User: The target is an SIS domain-containing protein from Pediococcus, possibly just one domain of it.

Target sequence: MGPIAQFLTQANLPKYRQKISTVAQLFLKAHTRLFLGMGSSSSLAQYGARVLSNYGFFSLAIMDPYQPQPIEGRDYTKTLIMFLSVSGESDAILRQANYYRQDGATTVAVTANHLSTLAQVCDHCLAYDIPEKKVGTLDFTSQVPVVYVLEQIGQWCGELMKDTKVSHQG

Starting binder: HALEAALEWVESFMEVVDSFFENEIERFEQMLEQAEEAGNEEEAEEVQEAIEELEEEREEFQEFMEARQEALEEAMEEDH

Co-folded model of the target and the binder:
């Protein structure tokens, strides 16, 4: 059984499904929904923002992980931000995670390493512990688990919206 | 009903993931062409190996999901 199949099997177990459900509920409660990643994870951040928006939960991808934050800070207490980082050790991502958390955001890490710095400092973590795949300078570590997680969050959020509308109509 | 929704989700997920594999392989194929045009044999070999690894992962993913798809279809047939 390959690493992707092993992850998908584990992600269907109650413990992991419960983590996804918790994150989906946080997405529903948030006023502002943000995604941030670097490199190939930037493309997945854009994908995540589109998935959530397609289910009716407007979301944005931050395009520049180096963008300076205001000196006076911001009120992010109604903001949820998801950080996509394979290693969970990118300085740019870690600086932004710390900044958003200090200013009140709910922070969620999506990373291949549950022991990473990002996993430790964010409020929540959806780890997919998959081995690195590199040839020379090429990094093609699988991002299939990230696609799965984003799709499951979107689907769960969509199901909650149906239940809410039915309850209000009744 | 629940089985039909699960099958639809599996089919959609398979399509999305396959699209990501196709885009990544296409990106590496462009890199391979560039390395060959530049005469960079070491880079060309590395990119070719990465393409082969991606194609293998794509096949393994498809086989895993097809088995799940078949199990759902069988469950639907027995439920009638």
């Amino acid at each position: 059984m390959g690493p992707i199949a092993q992850f998908l099997t584990q992600a269907n177990l109650p413990k992991y499904r419960q983590k996804i459900s918790t994150v989906a509920q946080l997405f529903l409660k948030a006023h502002t929904r943000l995604f941030l990643g670097m490199g190939s994870s930037s493309s997945l951040a854009q994908y995540g923002a589109r998935v959530l928006s397609n289910y009716g939960f407007f979301s944005l991808a931050i395009m520049d992980p180096y963008q300076p934050q205001p000196i006076e800070g911001r009120d992010y207490t109604k903001t949820l931000i998801m950080f996509l980082s394979v290693s969970g050790e990118s300085d740019a991502i870690l600086r932004q995670a710390n900044y958003y958390r200090q200013d009140g955001a709910t922070t969620v890490a999506v990373t291949a390493n549950h022991l990473s710095t990002l996993a430790q400092v964010c409020d929540h973590c959806l780890a997919y512990d998959i081995p690195e795949k590199k040839v020379g300078t090429l990094d093609f570590t699988s991002q299939v688990p990230v696609v799965y997680v984003l799709e499951q969050i979107g689907q769960w959020c969509g199901e909650l919206m149906k239940d809410t509308k039915v309850s209000h109509q009744g | 009903h629940a089985l039909e929704a699960a099958l639809e989700w599996v089919e959609s997920f398979m399509e999305v993931v396959d699209s990501f594999f196709e885009n990544e392989i296409e990106r590496f194929e462009q890199m391979l062409e560039q390395a060959e045009e530049a005469g960079n044999e070491e880079e060309a070999e590395e990119v070719q190996e990465a393409i082969e690894e991606l194609e293998e992962e794509r096949e393994e993913f498809q086989e895993f999901m097809e088995a799940r798809q078949e199990a759902l279809e069988e469950a639907m047939e027995e439920d009638h």

All structures and binding effects here are computed estimates, untested by experiment.

What does Glu46→Lys + Phe61→Gln + Phe64→Tyr do to the binder?

Advisor: It is predicted to be severely damaging. Glu46 lay against the target's Val135, Phe61 against Leu8 and Val144, and Phe64 against Ala5 and Leu8. The variant has no reliable placement. Adding polar groups at that nonpolar patch may be costly, but the mutations cannot be separated.

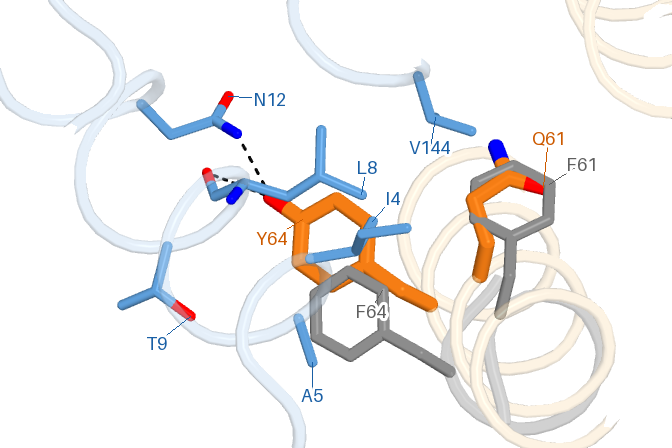
Binder Phe64→Tyr and Phe61→Gln near target Ala5, Leu8 and Val144, with old side chains gray, new ones orange and target residues blue. The close-ups each come from a single predicted structure, whose polar contacts are dashed; a bond that most other predictions lack is treated as absent in the text.

User: And Glu53→Asp + Glu57→Lys + Phe64→Trp?

Advisor: A large loss is predicted, with no dependable binding arrangement. Both glutamates formed salt bridges with the target's Lys133. Aspartate has less reach, lysine could repel Lys133, and tryptophan needs more room, so any of them might contribute.

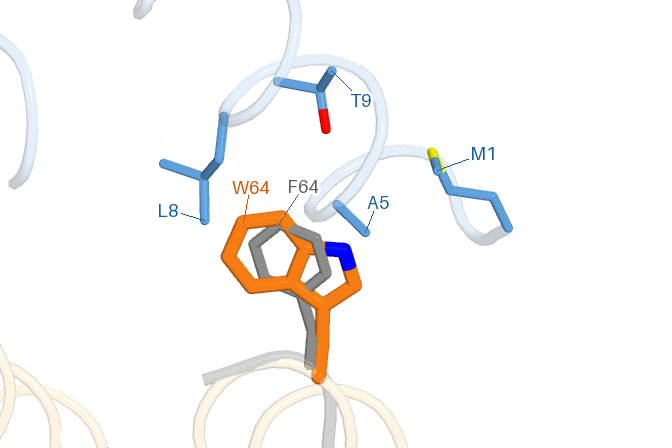
Phe64→Trp, overlaid on the baseline pose, near target Ala5, Leu8 and Thr9.

User: What about Glu60→Leu?

Advisor: This is computed to be unfavorable. Glu60 only grazed the target's Gly2, and leucine makes no lasting contact. So small a contact change leaves the result unexplained.

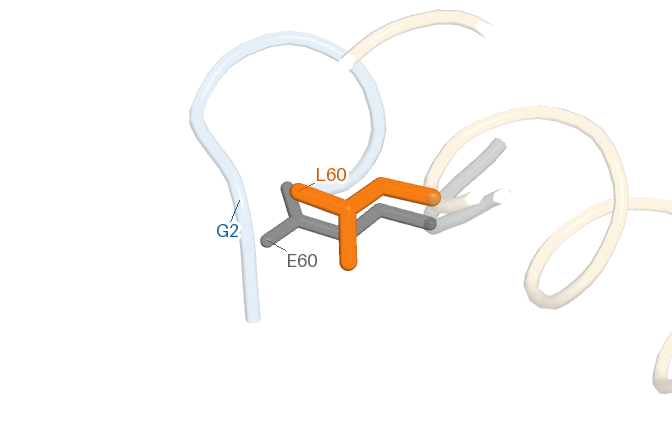
Glu60→Leu beside target Gly2.

User: How does Phe13→Trp + Val47→Ser fare?

Advisor: It is predicted to weaken binding sharply. Phe13 nestled among the target's Leu8, Val147 and Tyr148, while Val47 met Leu138. The variant's position is uncertain. Tryptophan may crowd one site, or serine may offer too little nonpolar surface at the other.

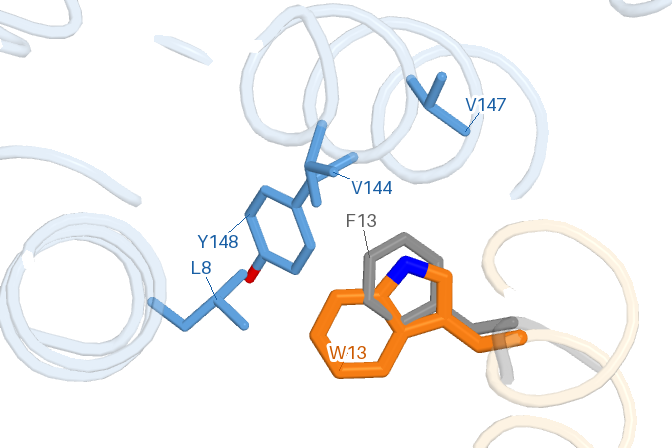
Phe13→Trp, overlaid on the baseline pose, near target Leu8, Val147 and Tyr148.

User: And Trp9→Phe + Glu46→Gln + Glu57→Ala?

Advisor: The result is a predicted loss. Phe9 keeps tryptophan's contacts with the target's Tyr148, Gln152 and Gln155 and adds Glu151, but cannot hydrogen-bond to Gln155. Gln46 still meets Val135. Ala57 gives up the Lys133 salt bridge and merely brushes Ile4, while the binder's Glu60 gains a hydrogen bond to the Gly2 backbone. Which change costs most is unclear.

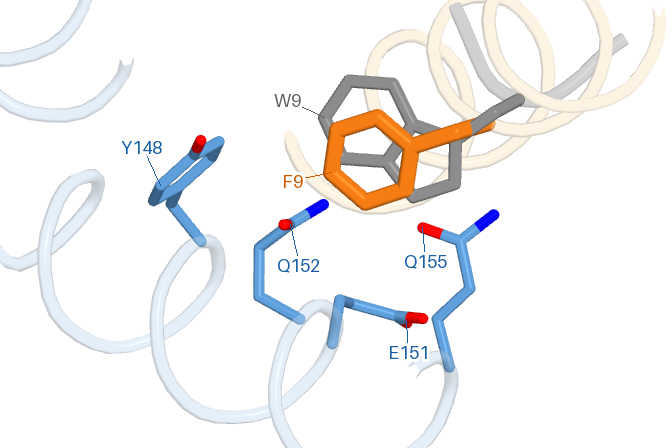
Trp9→Phe beside target Tyr148, Glu151, Gln152 and Gln155.

User: What does Phe64→Trp do alone?

Advisor: It is predicted to be damaging, and the binder's placement becomes unreliable. The space against the target's Ala5 and Leu8, which held phenylalanine, may be too tight for a double ring.

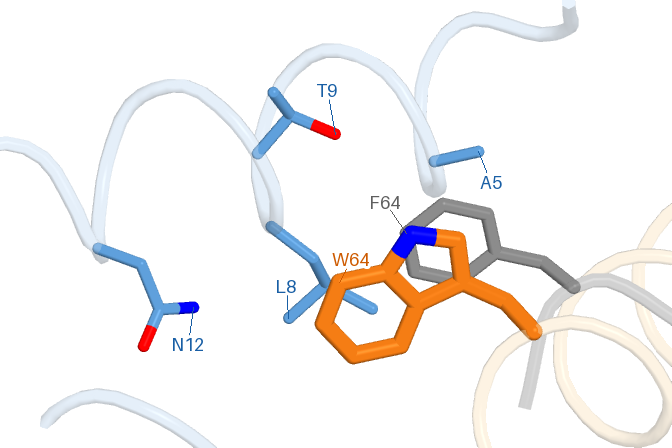
Phe64→Trp near target Ala5, Leu8, Thr9 and Asn12.

User: And Trp9→His?

Advisor: That is computed to be highly unfavorable, with no trustworthy pose. Histidine can form hydrogen bonds, but is smaller and more polar than tryptophan, so it probably covers the target's Tyr148, Gln152 and Gln155 poorly.

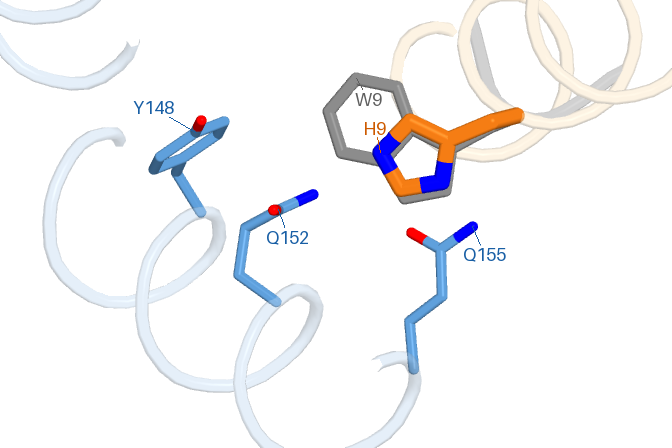
Trp9→His, overlaid on the baseline pose, beside target Tyr148, Gln152 and Gln155.

User: What about Trp9→Phe + Glu53→Tyr?

Advisor: This pair is predicted to be advantageous and becomes the baseline. Phe9 again trades the hydrogen bond to the target's Gln155 for contact with Glu151. Tyr53 lies against Lys133 and Phe140, where its ring can cover nonpolar surface. Both salt bridges to Lys133, from binder positions 53 and 57, disappear, so they seem dispensable here. Neither mutation can be credited alone.

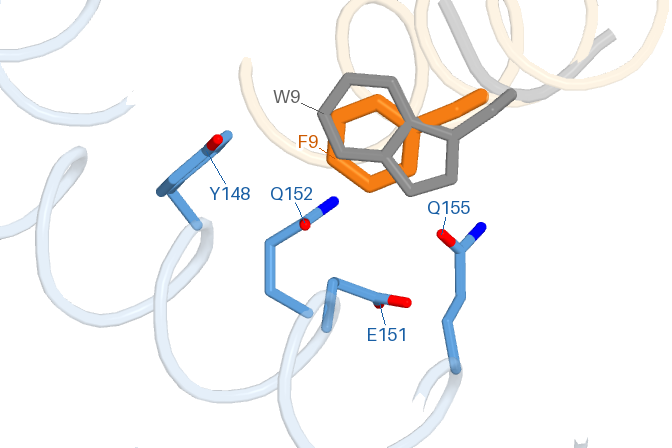
Trp9→Phe against target Tyr148, Glu151, Gln152 and Gln155.

User: How about Arg68→Trp?

Advisor: It is predicted to strengthen binding and is carried forward. Arginine hardly reached the target's Asn12, whereas tryptophan rests against it, and the binder's Val17 now meets Val147. A broad, rigid ring probably covers this edge better than a flexible, charged chain.

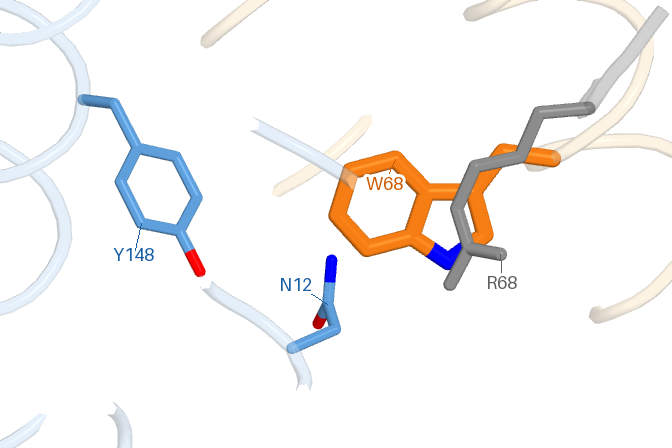
Arg68→Trp near target Asn12 and Tyr148.

User: And Phe9→Gln + Glu46→Phe + Phe64→Ile?

Advisor: A heavy loss is predicted, and no clear pose emerges. The variant removes the rings that lay against the target's Tyr148 and Leu8 and adds one where Glu46 met Val135. Glutamine may share histidine's apparent drawback at position 9, though it is not isolated here.

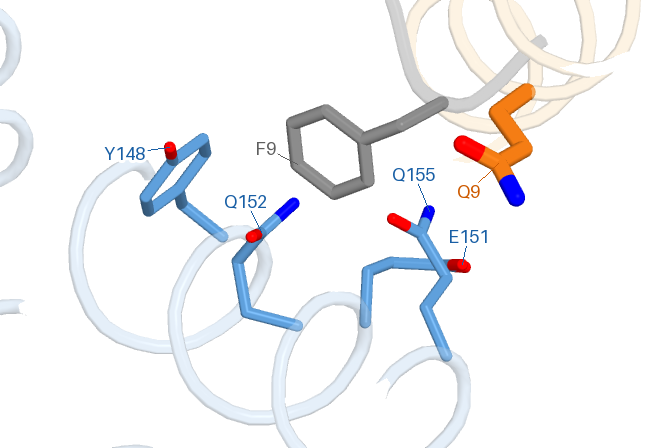
Phe9→Gln near target Tyr148, Glu151, Gln152 and Gln155.

User: What does Phe28→Met do?

Advisor: It is computed to be unfavorable. Phenylalanine touched the target's Leu138 and Phe140, and methionine keeps only Phe140. The binder's Leu54 gains contact with Phe140, but its Val47 loses Leu138 and its Phe20 loses Tyr47. The ring seems to support this loop better than a flexible chain does.

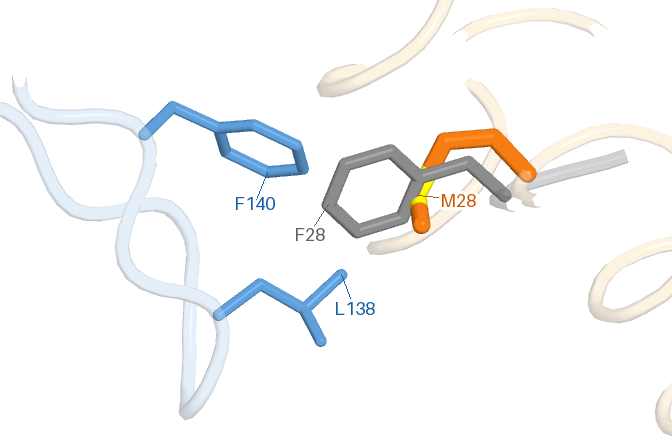
Phe28→Met beside target Leu138 and Phe140.

User: And Ala35→Phe + Phe61→Val + Phe64→Leu?

Advisor: This brings a predicted gain and becomes the baseline. Phe35 reaches the target's Val135 and Leu138, where alanine had no stable contact. Val61 keeps Leu8 and exchanges Val144 for Ile4, while Leu64 retains Ala5 and Leu8. The binder's Phe21 gains Ile4 and its Glu24 hydrogen-bonds to Ser142, although its Phe28 and Val47 lose Leu138 and its Val17 loses Val147. Smaller side chains may let the binder settle differently, but the credit cannot be divided.

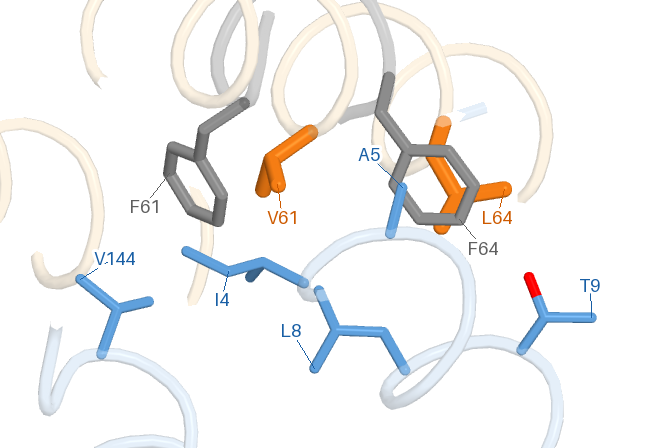
Phe64→Leu and Phe61→Val near target Ile4, Ala5, Leu8 and Val144.

User: What about Tyr53→Glu + Leu54→His + Glu60→Ile?

Advisor: These are predicted to be tolerated, with little change, so the baseline stays. Position 53 swaps contact with the target's Pro3 for a Lys133 salt bridge. His54, like leucine, only skims Ile4 and Ser142. Ile60 loses glutamate's Met1 contact and Gly2 backbone hydrogen bond, while the binder's Glu57 gains one to the Ala5 backbone. These effects may cancel.

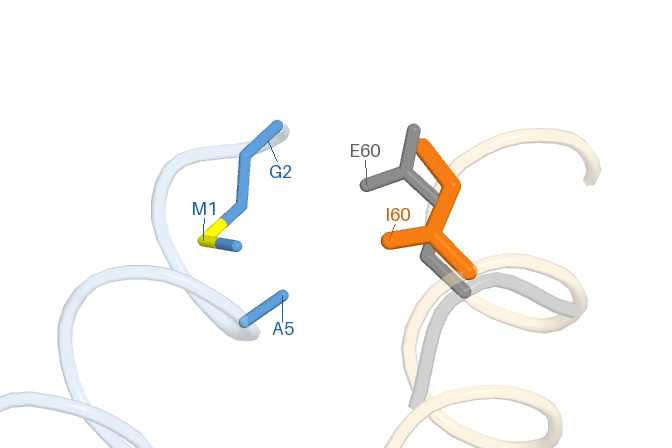
Glu60→Ile near target Met1, Gly2 and Ala5.

User: How does Phe13→Leu + Glu46→Gln + Ala50→Ile fare?

Advisor: The combination is computed to be favorable and is kept. Leu13 retains the target's Tyr148 and trades Val147 for Glu151, Gln46 stays on Val135, and the larger Ile50 adds Phe140 to its Lys133 contact. The binder's Trp68 now reaches Tyr148, and its Glu57 hydrogen-bonds to the Ala5 backbone. However, its Phe9 leaves Tyr148, its Phe35 leaves Leu138, and its backbone loses a hydrogen bond to Gln155. Fuller coverage of Phe140 may help, though no mutation is isolated.

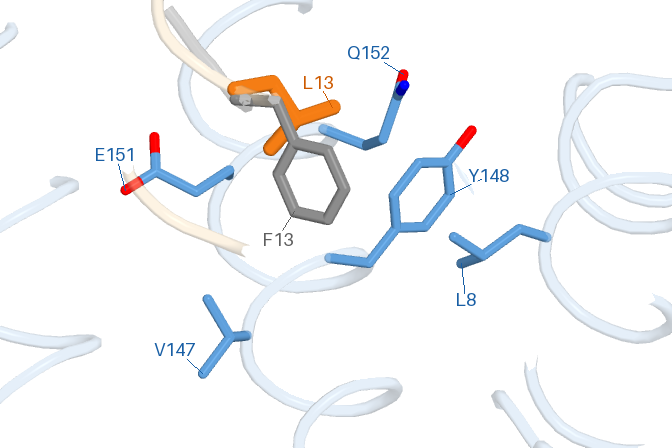
Phe13→Leu near target Val147, Tyr148 and Glu151.

User: And Phe28→Val + Phe35→Leu + Val61→Glu?

Advisor: This is predicted to weaken binding greatly. The shorter Val28 and Leu35 lose hold of the target's Phe140 and Val135, respectively. Glu61 keeps Ile4 but loses Ala5 and Leu8, and its charge probably suits that nonpolar patch poorly. The binder's Phe9, Glu57 and Trp68 also lose contacts.

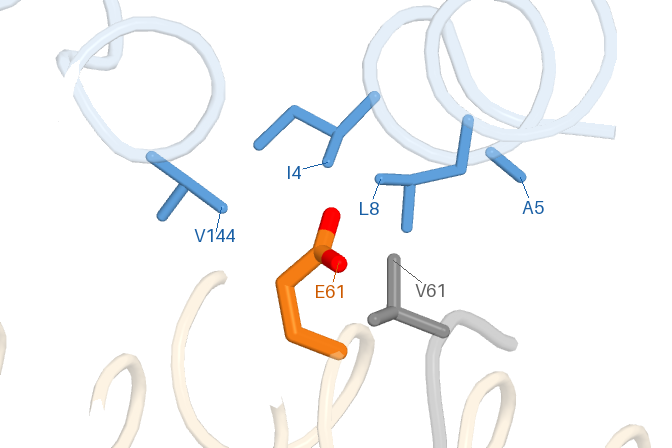
Val61→Glu near target Ile4, Ala5 and Leu8.

User: Which design is best overall, and what does this target want?

Advisor: The best is the baseline reached with Phe13→Leu + Glu46→Gln + Ala50→Ile. It is predicted to bind far better than the start, with a confidently modeled interface.

Its sequence: HALEAALEFVESLMEVVDSFFENEIERFEQMLEQFEEAGNEEEAEQVQEIIEYLEEEREEVQELMEAWQEALEEAMEEDH

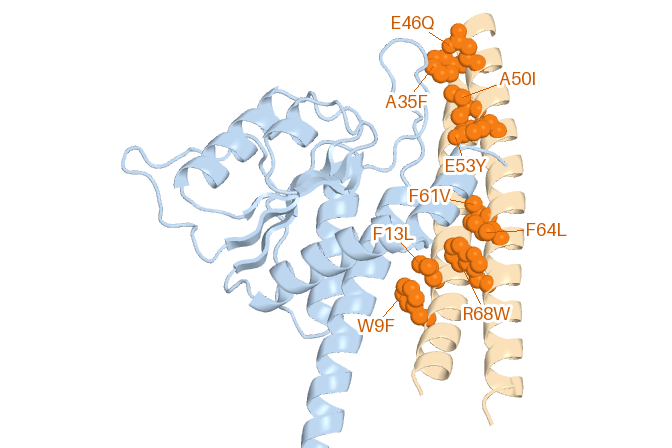
The final complex, with the target pale blue, the binder pale orange and side chains that differ from the start as orange spheres.

The predictions favor nonpolar side chains sized to each patch. Along the target's helix from Tyr148 to Gln155, that means binder Phe9 and Leu13, with Phe20 and Phe21 covering Val147 and Val144 nearby. The target's Ile4, Ala5 and Leu8 accommodate the compact Val61 and Leu64, while Trp68 spans Leu8, Asn12 and Tyr148. The target loop bearing Val135 and Phe140 favors bulk, supplied by Phe28, Phe35, Val47 and Ile50.

Binder glutamates add hydrogen bonds: Glu24 to Ser142 and the Gln143 backbone, and Glu57 and Glu60 to the backbone near the target's N-terminus. Salt bridges to its Lys133 appear optional.

Single mutations argue against His9, Met28, Leu60 and Trp64 in the binder. Less certainly, combined mutations argue against polar residues at 61 and against shrinking 28 and 35.